# Reshaping an antibody interface with PhnA

The surface of bacterial PhnA covered by this antibody Fv spans several strands and their flanking loops. It includes an acidic patch, a run of hydrophobic residues and a lysine-bearing loop.

Target sequence: MVVKDSNGNQLNDGDSVSVIKDLSPKGAPTIKRGTKVKIRLTDNEEEVEGKVNGSMMVLRVEFLKKL

Starting antibody: VH: QVQLQESGPGLVKPSETLSLTCTVSGGSVSSSRVYWGWIRQPPGKGLEWIGSIYSKGNPSYNPSLKSRVTISVDTSKNQFSLKMNSMTAADTAVYYCAREGDDGEDYSEALRLRYFVYWGQGTLVTVSS VL: QSALTQPPSVSGAPGQRVAISCTGSSANIGGGNYVHWYQQLPRTAPKLLIYGSNNRPSGVPDRFSGSQSGTSASLVITGLQPEDEADYFCQSYDRRERALVFGTGTKVTVL

Predicted structure:
């Protein structure tokens, strides 16, 4: 399984990404554009997980840019 | 509104395989924004997550059960299924199917919080020793 | 097999306040994973009560509230009603196990 960021760059466990736009998740505070997240891959190639502002989030890769 | 209904045998012999099916109505099992799960509850005891499946991805399983569990989707019947091998008396429980998140709203931009909104009524499976 | 720890039971008279604790570890609640709560009335399926630590789904009375801090979470019921007599389960994600984990369950008795 290959997981790619919004620009098609491969993502791996432990990579750092930046959120490319403000995201307003249901039940959680807004995630501001530019927020940095250290990620781990999941069982879904369209998502990664990582800690955002102290809370564990599952983030869609289409909103992420590898740093 | 999404509704879930478990079906399958209520009695399984020791060492045999449990096969359960969850029929989904009011929504599509193939939705790219939702996960479908199986949870069980031994009589008088707590809830145990068995596994979940994303229709376009691989299933995820509770590590304690992973070696004997298979979860799959049948899009033609709008169903998802559980197979659990090598059943024992300890596997006697009510088995629930469930859907993670609300109708389509969990996906909108970023975040899945991994909670179960829609539950089937549950089906008791007894493993006779 | 991981589980979140809850007291086996709590009780209160109608109108009183009860609180249910849910204690985990750094791998789940302490790692920033949200806690969700379910109410299970006798002989019924669980029903989502609180999600994302402190959000109520439509139809859940505001006398139910949740919070979390550190490795623990709490469900508070104020103005306890007879229909609140049920089992309550917390749930989170355990990052070490890569698994959804439920609490051990708490029976609420209305005196």
């Amino acid at each position: 399984m290959v997981v790619k960021d919004s620009n098609g760059n491969q993502l791996n466990d432990g990579d750092s990404v930046s959120v490319i736009k403000d995201l307003s998740p249901k039940g959680a505070p807004t995630i501001k554009r530019g927020t940095k997240v250290k990620i781990r891959l999941t069982d879904n190639e369209e998502e990664v997980e990582g800690k955002v502002n102290g809370s564990m989030m599952v983030l869609r890769v289409e909103f992420l840019k590898k740093l | 509104q999404v509704q879930l209904q478990e079906s399958g045998p209520g009695l399984v012999k020791p060492s045999e395989t449990l096969s359960l099916t969850c029929t989904v109505s009011g929504g599509s099992v193939s939705s790219s924004r939702v996960y479908w799960g199986w949870i069980r509850q031994p009589p008088g005891k707590g809830l145990e997550w068995i596994g979940s499946i994303y229709s376009k991805g691989n299933p995820s399983y509770n590590p304690s059960l992973k070696s004997r569990v298979t979860i799959s989707v049948d899009t033609s019947k709008n169903q998802f299924s559980l197979k659990m091998n090598s059943m024992t008396a300890a596997d006697t429980a009510v088995y629930y199917c469930a859907r993670e998140g609300d109708d389509g709203e969990d996906y909108s931009e970023a975040l899945r919080l991994r909670y179960f909104v829609y539950w089937g009524q549950g089906t008791l499976v007894t493993v006779s020793s | 097999q991981s589980a979140l720890t809850q007291p086996p039971s709590v009780s209160g008279a109608p109108g009183q306040r009860v609180a249910i604790s849910c204690t985990g570890s750094s791998a789940n609640i302490g790692g920033g994973n949200y806690v969700h709560w379910y109410q299970q009335l006798p002989r019924t399926a669980p029903k989502l009560l609180i999600y994302g630590s402190n959000n109520r789904p439509s139809g859940v009375p505001d006398r139910f509230s949740g919070s979390q801090s550190g490795t623990s979470a709490s469900l508070v019921i104020t103005g306890l009603q007879p229909e609140d007599e049920a089992d309550y389960f917390c749930q989170s994600y355990d990052r070490r196990e890569r698994a959804l984990v439920f609490g051990t369950g708490t029976k609420v008795t209305v005196l």

All structures and effects on binding came from computation, not from measurement. Numbering is sequential along each chain. Antibody residues are marked heavy or light, and unmarked residues belong to PhnA. Each mutant was compared with its parent, the best design up to that point.

## Light glycine 32 to phenylalanine

Changing light glycine 32 to phenylalanine lowered predicted affinity. This CDR-L1 glycine had formed a backbone hydrogen bond with Met56. The ring may have been too bulky, but the mutant could not be placed reliably, leaving the cause uncertain.

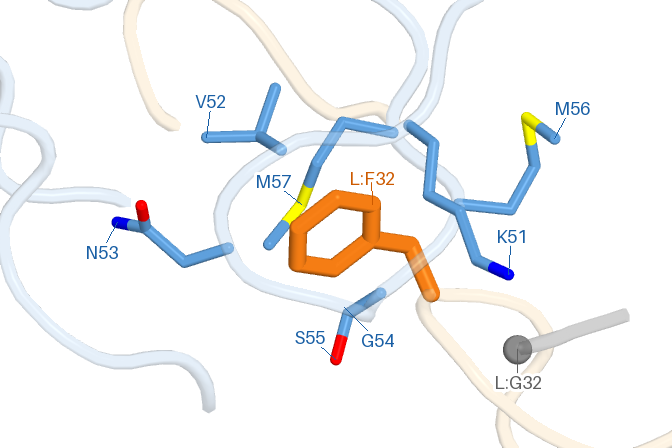
Light glycine 32 (gray) to phenylalanine (orange), overlaid on the parent's pose near target Lys51 through Met57 (blue). Throughout, dashed lines are the polar contacts of just the one model drawn; only those that persist from model to model count as bonds in the text.

## Heavy asparagine 58 to isoleucine

A large predicted gain followed the change of heavy asparagine 58 to isoleucine in CDR-H2. Asparagine had only grazed Asp43, whereas isoleucine rested against Asp43 and Asn44. Nearby, heavy Lys56 gained packing and a salt bridge with Glu46, and heavy Tyr35 settled against Glu47. The branched side chain probably helped seat these loops on the acidic patch. This mutant became the parent.

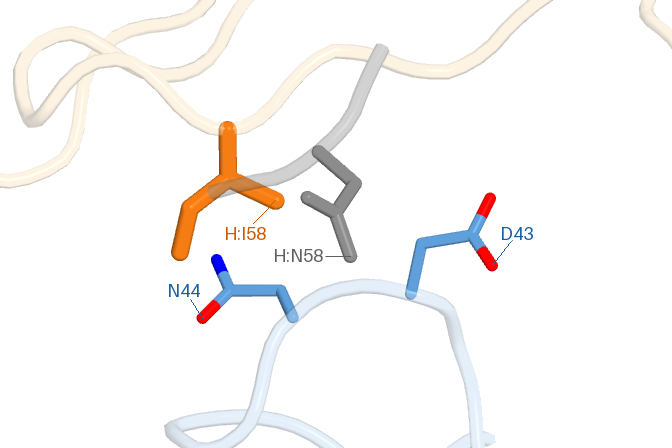
Heavy asparagine 58 to isoleucine, beside target Asp43 and Asn44.

## Heavy serine 108 to lysine

Predicted binding was reduced on changing heavy serine 108 to lysine in CDR-H3. Serine had lightly touched Ser24, Pro25 and Lys26. Lysine merely brushed Phe63, and heavy Lys56 lost its packing against Glu46. Added positive charge may suit this lysine-bearing region poorly.

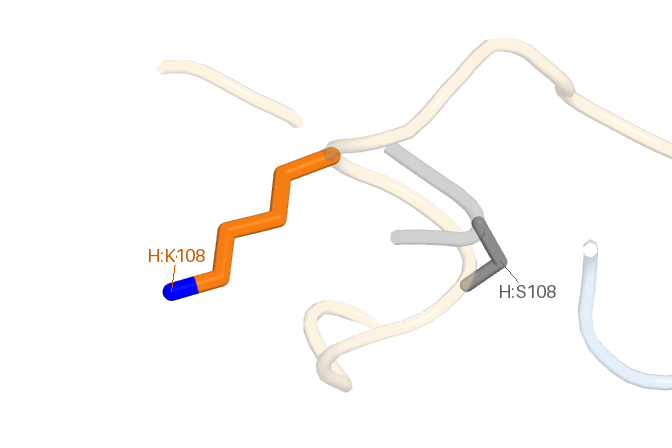
Heavy serine 108 to lysine, with the parent overlaid on the new pose and no target residue near enough to draw.

## Heavy tyrosine 35 to lysine

Changing heavy tyrosine 35 to lysine caused a large predicted loss. The CDR-H1 tyrosine had hydrogen-bonded to Asn44 and Glu47 while lying against the latter. The mutant gave no dependable model of the complex, but opposite charge alone seemed a poor substitute for a well-placed ring and hydroxyl.

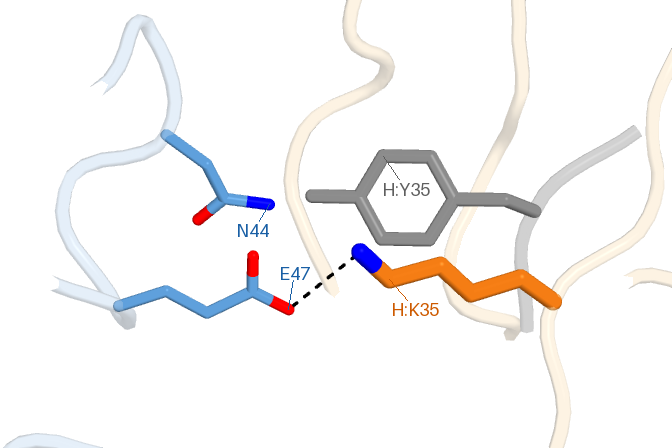
Heavy tyrosine 35 to lysine, near target Asn44 and Glu47.

## Heavy arginine 114 to phenylalanine

Predicted affinity was higher after changing heavy arginine 114 to phenylalanine in CDR-H3. Both side chains lay against Val58, but a nonpolar ring was probably the better partner for valine. The gain came although heavy Arg112 lost its salt bridge to Glu47 and light Tyr93 its packing against Glu49. The change was carried forward.

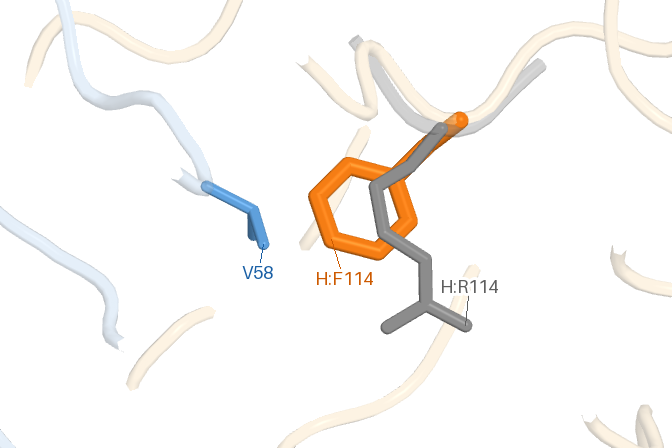
Heavy arginine 114 to phenylalanine, beside target Val58.

## Light tyrosine 34 to phenylalanine

Changing light tyrosine 34 to phenylalanine left predicted binding essentially unchanged. The CDR-L1 ring still met Ala28, Ser55 and Met57, so the lost hydrogen bond to Ser55 apparently contributed little. The parent was retained.

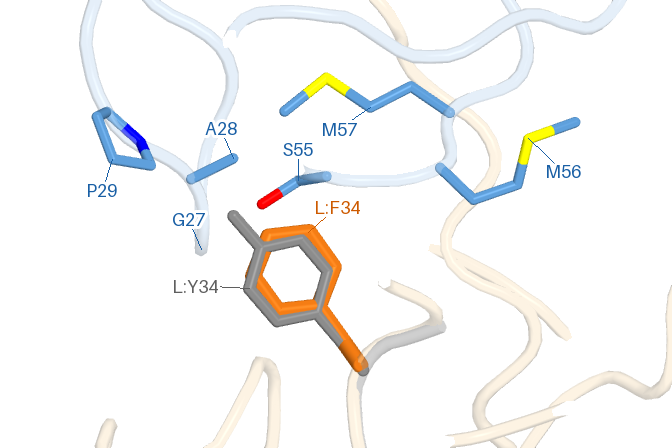
Light tyrosine 34 to phenylalanine, near target Ala28, Ser55 and Met57.

## Heavy tyrosine 35 to histidine

The change of heavy tyrosine 35 to histidine reduced predicted binding. Histidine kept the hydrogen bond to Glu47 but lost the packing there and the bond to Asn44. Recovery of the heavy Arg112 salt bridge and light Tyr93 packing did not compensate. Together with the lysine mutant, this suggested that the site favored tyrosine's reach and shape.

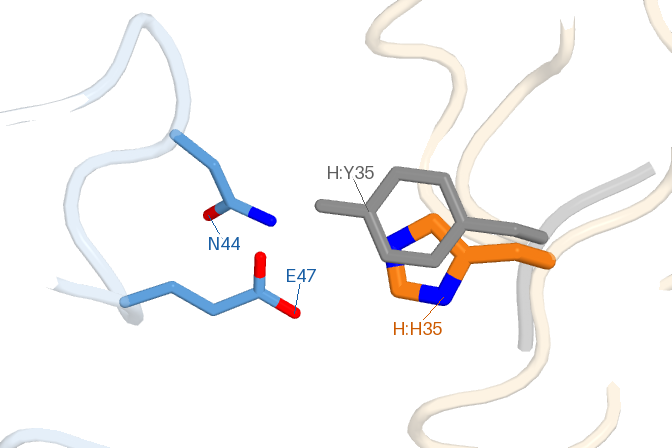
Heavy tyrosine 35 to histidine, near target Asn44 and Glu47.

## Heavy tyrosine 115 to tryptophan and light arginine 95 to alanine

Changing heavy tyrosine 115 to tryptophan and light arginine 95 to alanine made little difference to predicted affinity. In CDR-H3, tryptophan lay against Lys26, which tyrosine had scarcely reached. In CDR-L3, alanine kept the backbone hydrogen bond to Arg40 and removed a like charge beside it, but gave up packing against Arg40 and Met56. Gains and losses may have cancelled, and neither change was kept.

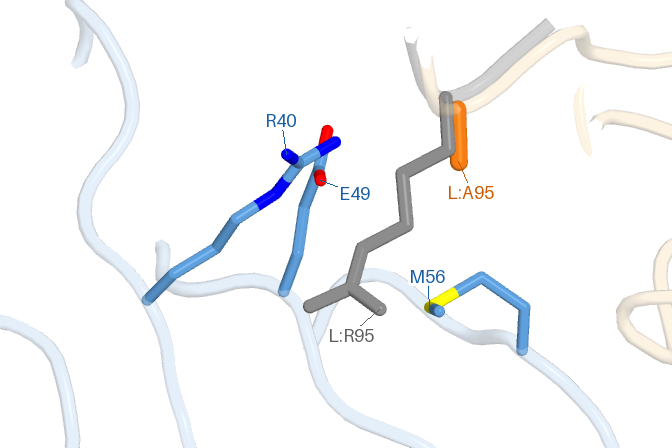
Light arginine 95 to alanine, near target Arg40, Glu49 and Met56.

## Light glycine 32 to aspartate

Predicted binding stayed about the same on changing light glycine 32 to aspartate. The backbone bond to Met56 survived, and a salt bridge formed with Lys51. Such a bridge may only repay the cost of stripping water from its charges. The position thus tolerated a small side chain, although the parent kept glycine.

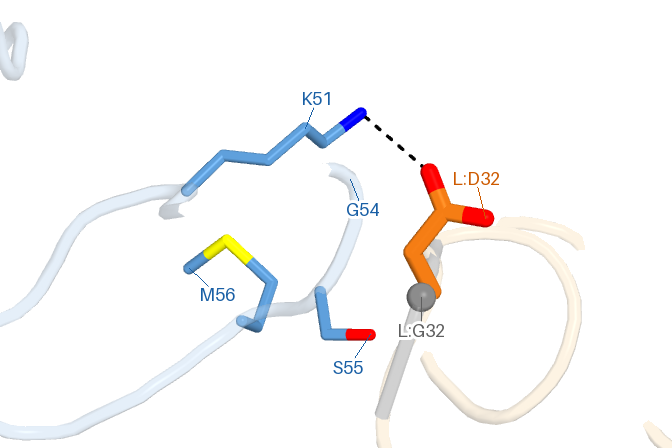
Light glycine 32 to aspartate, near target Lys51 and Met56.

## Heavy arginine 33 to tyrosine and heavy glutamate 109 to serine

A predicted loss followed the changes of heavy arginine 33 to tyrosine and heavy glutamate 109 to serine. In CDR-H1, tyrosine stayed against Arg60 without arginine's like charge, but the salt bridge to Glu62 became a hydrogen bond. In CDR-H3, serine met Ser24 where glutamate had met Leu23. Either change could have been responsible.

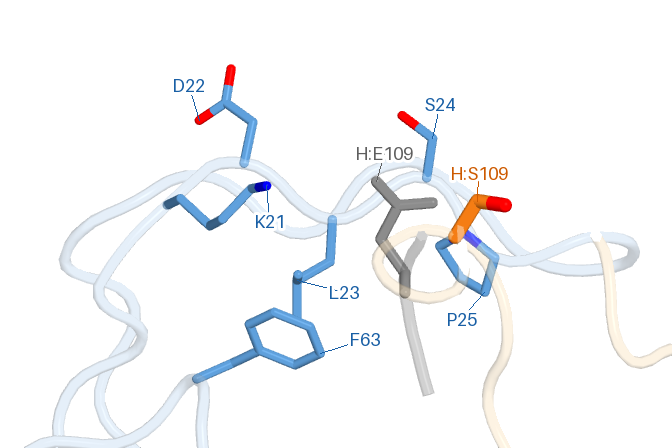
Heavy glutamate 109 to serine, near target Lys21, Leu23 and Ser24.

## Heavy arginine 33 to tyrosine and heavy isoleucine 58 to lysine

Changing heavy arginine 33 to tyrosine along with heavy isoleucine 58 to lysine made predicted affinity much lower. Tyrosine again replaced the Glu62 salt bridge with a hydrogen bond. Lysine left Asn44 and only skimmed Asp43, while heavy Lys56 lost its hold on Glu46. Undoing the contacts that came with isoleucine plausibly deepened the loss, though neither change was tested alone.

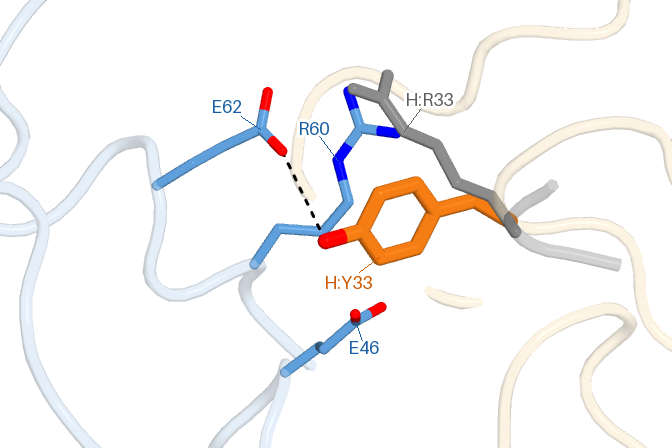
Heavy arginine 33 to tyrosine, near target Glu46, Arg60 and Glu62.

## Heavy tyrosine 54 to arginine

Predicted binding was sharply reduced by changing heavy tyrosine 54 to arginine in CDR-H2. Tyrosine had lain across Asn44 and Glu46 and hydrogen-bonded to Glu46 and Arg60. Arginine instead bonded to Asn44 and the Asp43 backbone and formed a salt bridge with Glu45. Heavy Lys56 lost Glu46, and heavy Ile58 lost its packing against Asp43. The new bonds apparently came at the expense of a better arrangement.

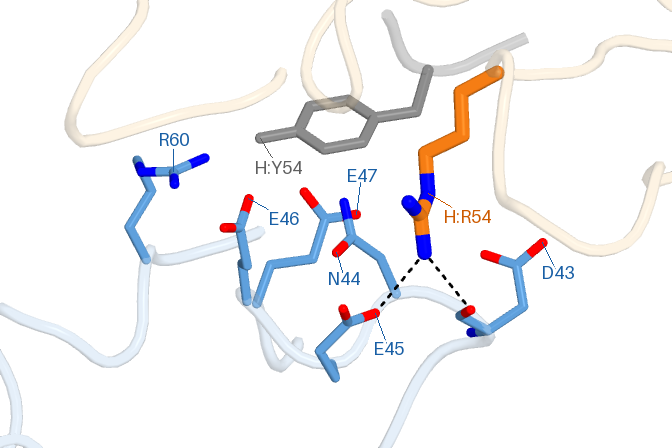
Heavy tyrosine 54 to arginine, near target Asp43 through Glu47 and Arg60.

## Heavy tyrosine 107 to glutamate and heavy leucine 111 to valine

Changing heavy tyrosine 107 to glutamate and heavy leucine 111 to valine, both in CDR-H3, improved predicted binding. Tyrosine had made no lasting contact, whereas glutamate met Leu23 and formed a salt bridge with Lys21. Valine retained Pro25, Met57 and Leu59 but no longer reached Ile31. Heavy Ser108 gained a backbone hydrogen bond with Lys26, while light Tyr34 slipped off Met57. Charge pairing, a closer loop fit or both may have helped. The double mutant became the parent.

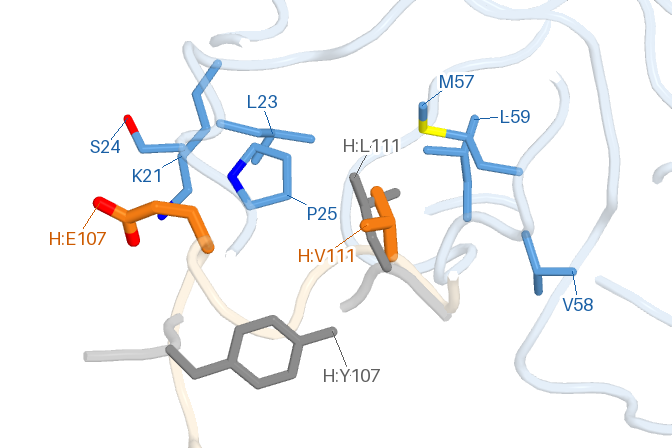
Heavy tyrosine 107 to glutamate and heavy leucine 111 to valine, near target Lys21, Leu23, Pro25, Met57 and Leu59.

## Heavy valine 111 to tyrosine

Predicted affinity was lower after changing heavy valine 111 to tyrosine. The ring kept Pro25 and Leu59 and reached Ile31, but lost Met57, and the backbone bond between heavy Ser108 and Lys26 disappeared. Since that bond was also absent with leucine, a compact residue here may let the loop sit closer.

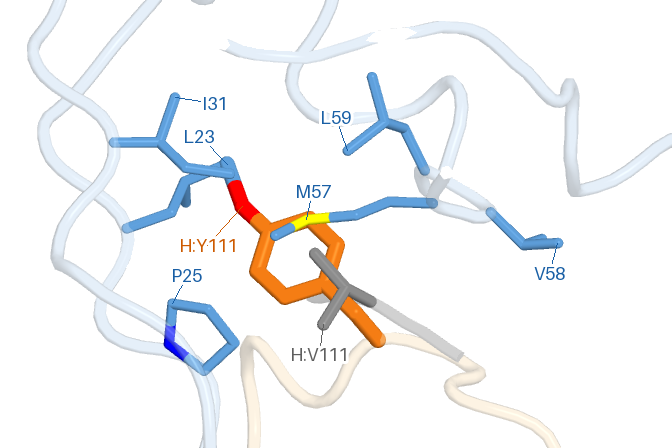
Heavy valine 111 to tyrosine, among target Pro25, Ile31, Met57 and Leu59.

## Light tyrosine 34 to valine

Changing light tyrosine 34 to valine brought a predicted loss. Valine gave up the Ala28 contact and the hydrogen bond to Ser55, which it hardly reached. Because phenylalanine had been tolerated, the ring probably mattered more than the hydroxyl.

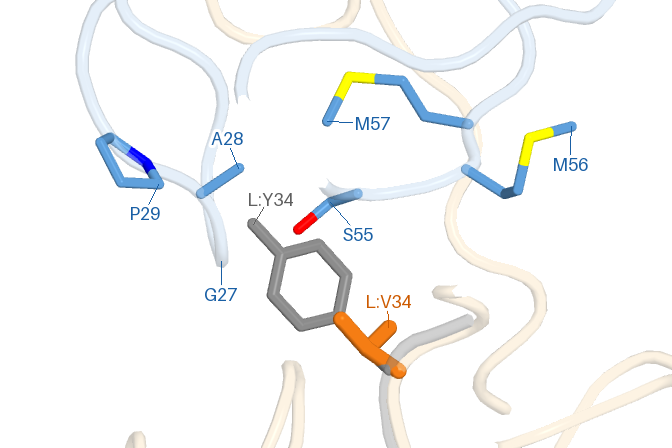
Light tyrosine 34 to valine, near target Ala28 and Ser55.

## Heavy arginine 112 to isoleucine

The change of heavy arginine 112 to isoleucine in CDR-H3 reduced predicted binding. Isoleucine preserved the packing and backbone bond with Val58 and added contacts with Glu47 and Arg60. Light Tyr34 regained Met57, while heavy Val111 lost Leu59. These contacts did not clearly explain the loss.

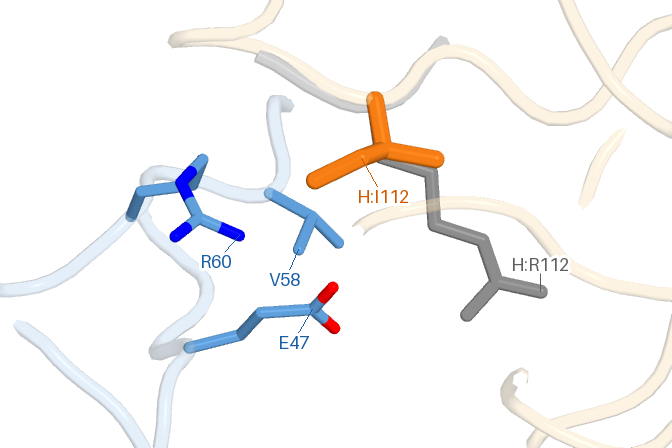
Heavy arginine 112 to isoleucine, near target Glu47, Val58 and Arg60.

## The resulting design

The best design combined heavy asparagine 58 to isoleucine, heavy tyrosine 107 to glutamate, heavy leucine 111 to valine and heavy arginine 114 to phenylalanine. Its predicted affinity was much higher than that of the starting antibody, and its interface was modelled with confidence.

Final antibody: VH: QVQLQESGPGLVKPSETLSLTCTVSGGSVSSSRVYWGWIRQPPGKGLEWIGSIYSKGIPSYNPSLKSRVTISVDTSKNQFSLKMNSMTAADTAVYYCAREGDDGEDESEAVRLFYFVYWGQGTLVTVSS VL: QSALTQPPSVSGAPGQRVAISCTGSSANIGGGNYVHWYQQLPRTAPKLLIYGSNNRPSGVPDRFSGSQSGTSASLVITGLQPEDEADYFCQSYDRRERALVFGTGTKVTVL

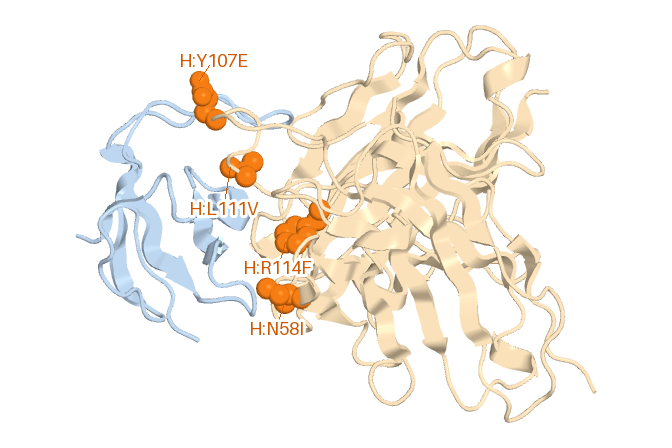
The whole final complex, with PhnA pale blue, the antibody pale orange and the changed side chains as orange spheres.

## What PhnA wants from a binder

At the acidic patch, the predictions favored shape over added charge: tyrosines at heavy 35 and 54 and isoleucine at heavy 58, with heavy Lys56 paired to Glu46. Along the hydrophobic strand, they favored CDR-H3 backbone bonds to Val58 and Arg60, a nonpolar ring at heavy 114 and an aromatic residue at light 34. Glutamate at heavy 107, facing Lys21, and compact valine at heavy 111 were favored as a pair.

The predictions argued against bulky rings at light 32 and heavy 111, isoleucine in place of heavy Arg112, and lysine at heavy 108. Above all, they disfavored exchanging the tyrosines at heavy 35 and 54 for basic residues, however acidic the surface opposite.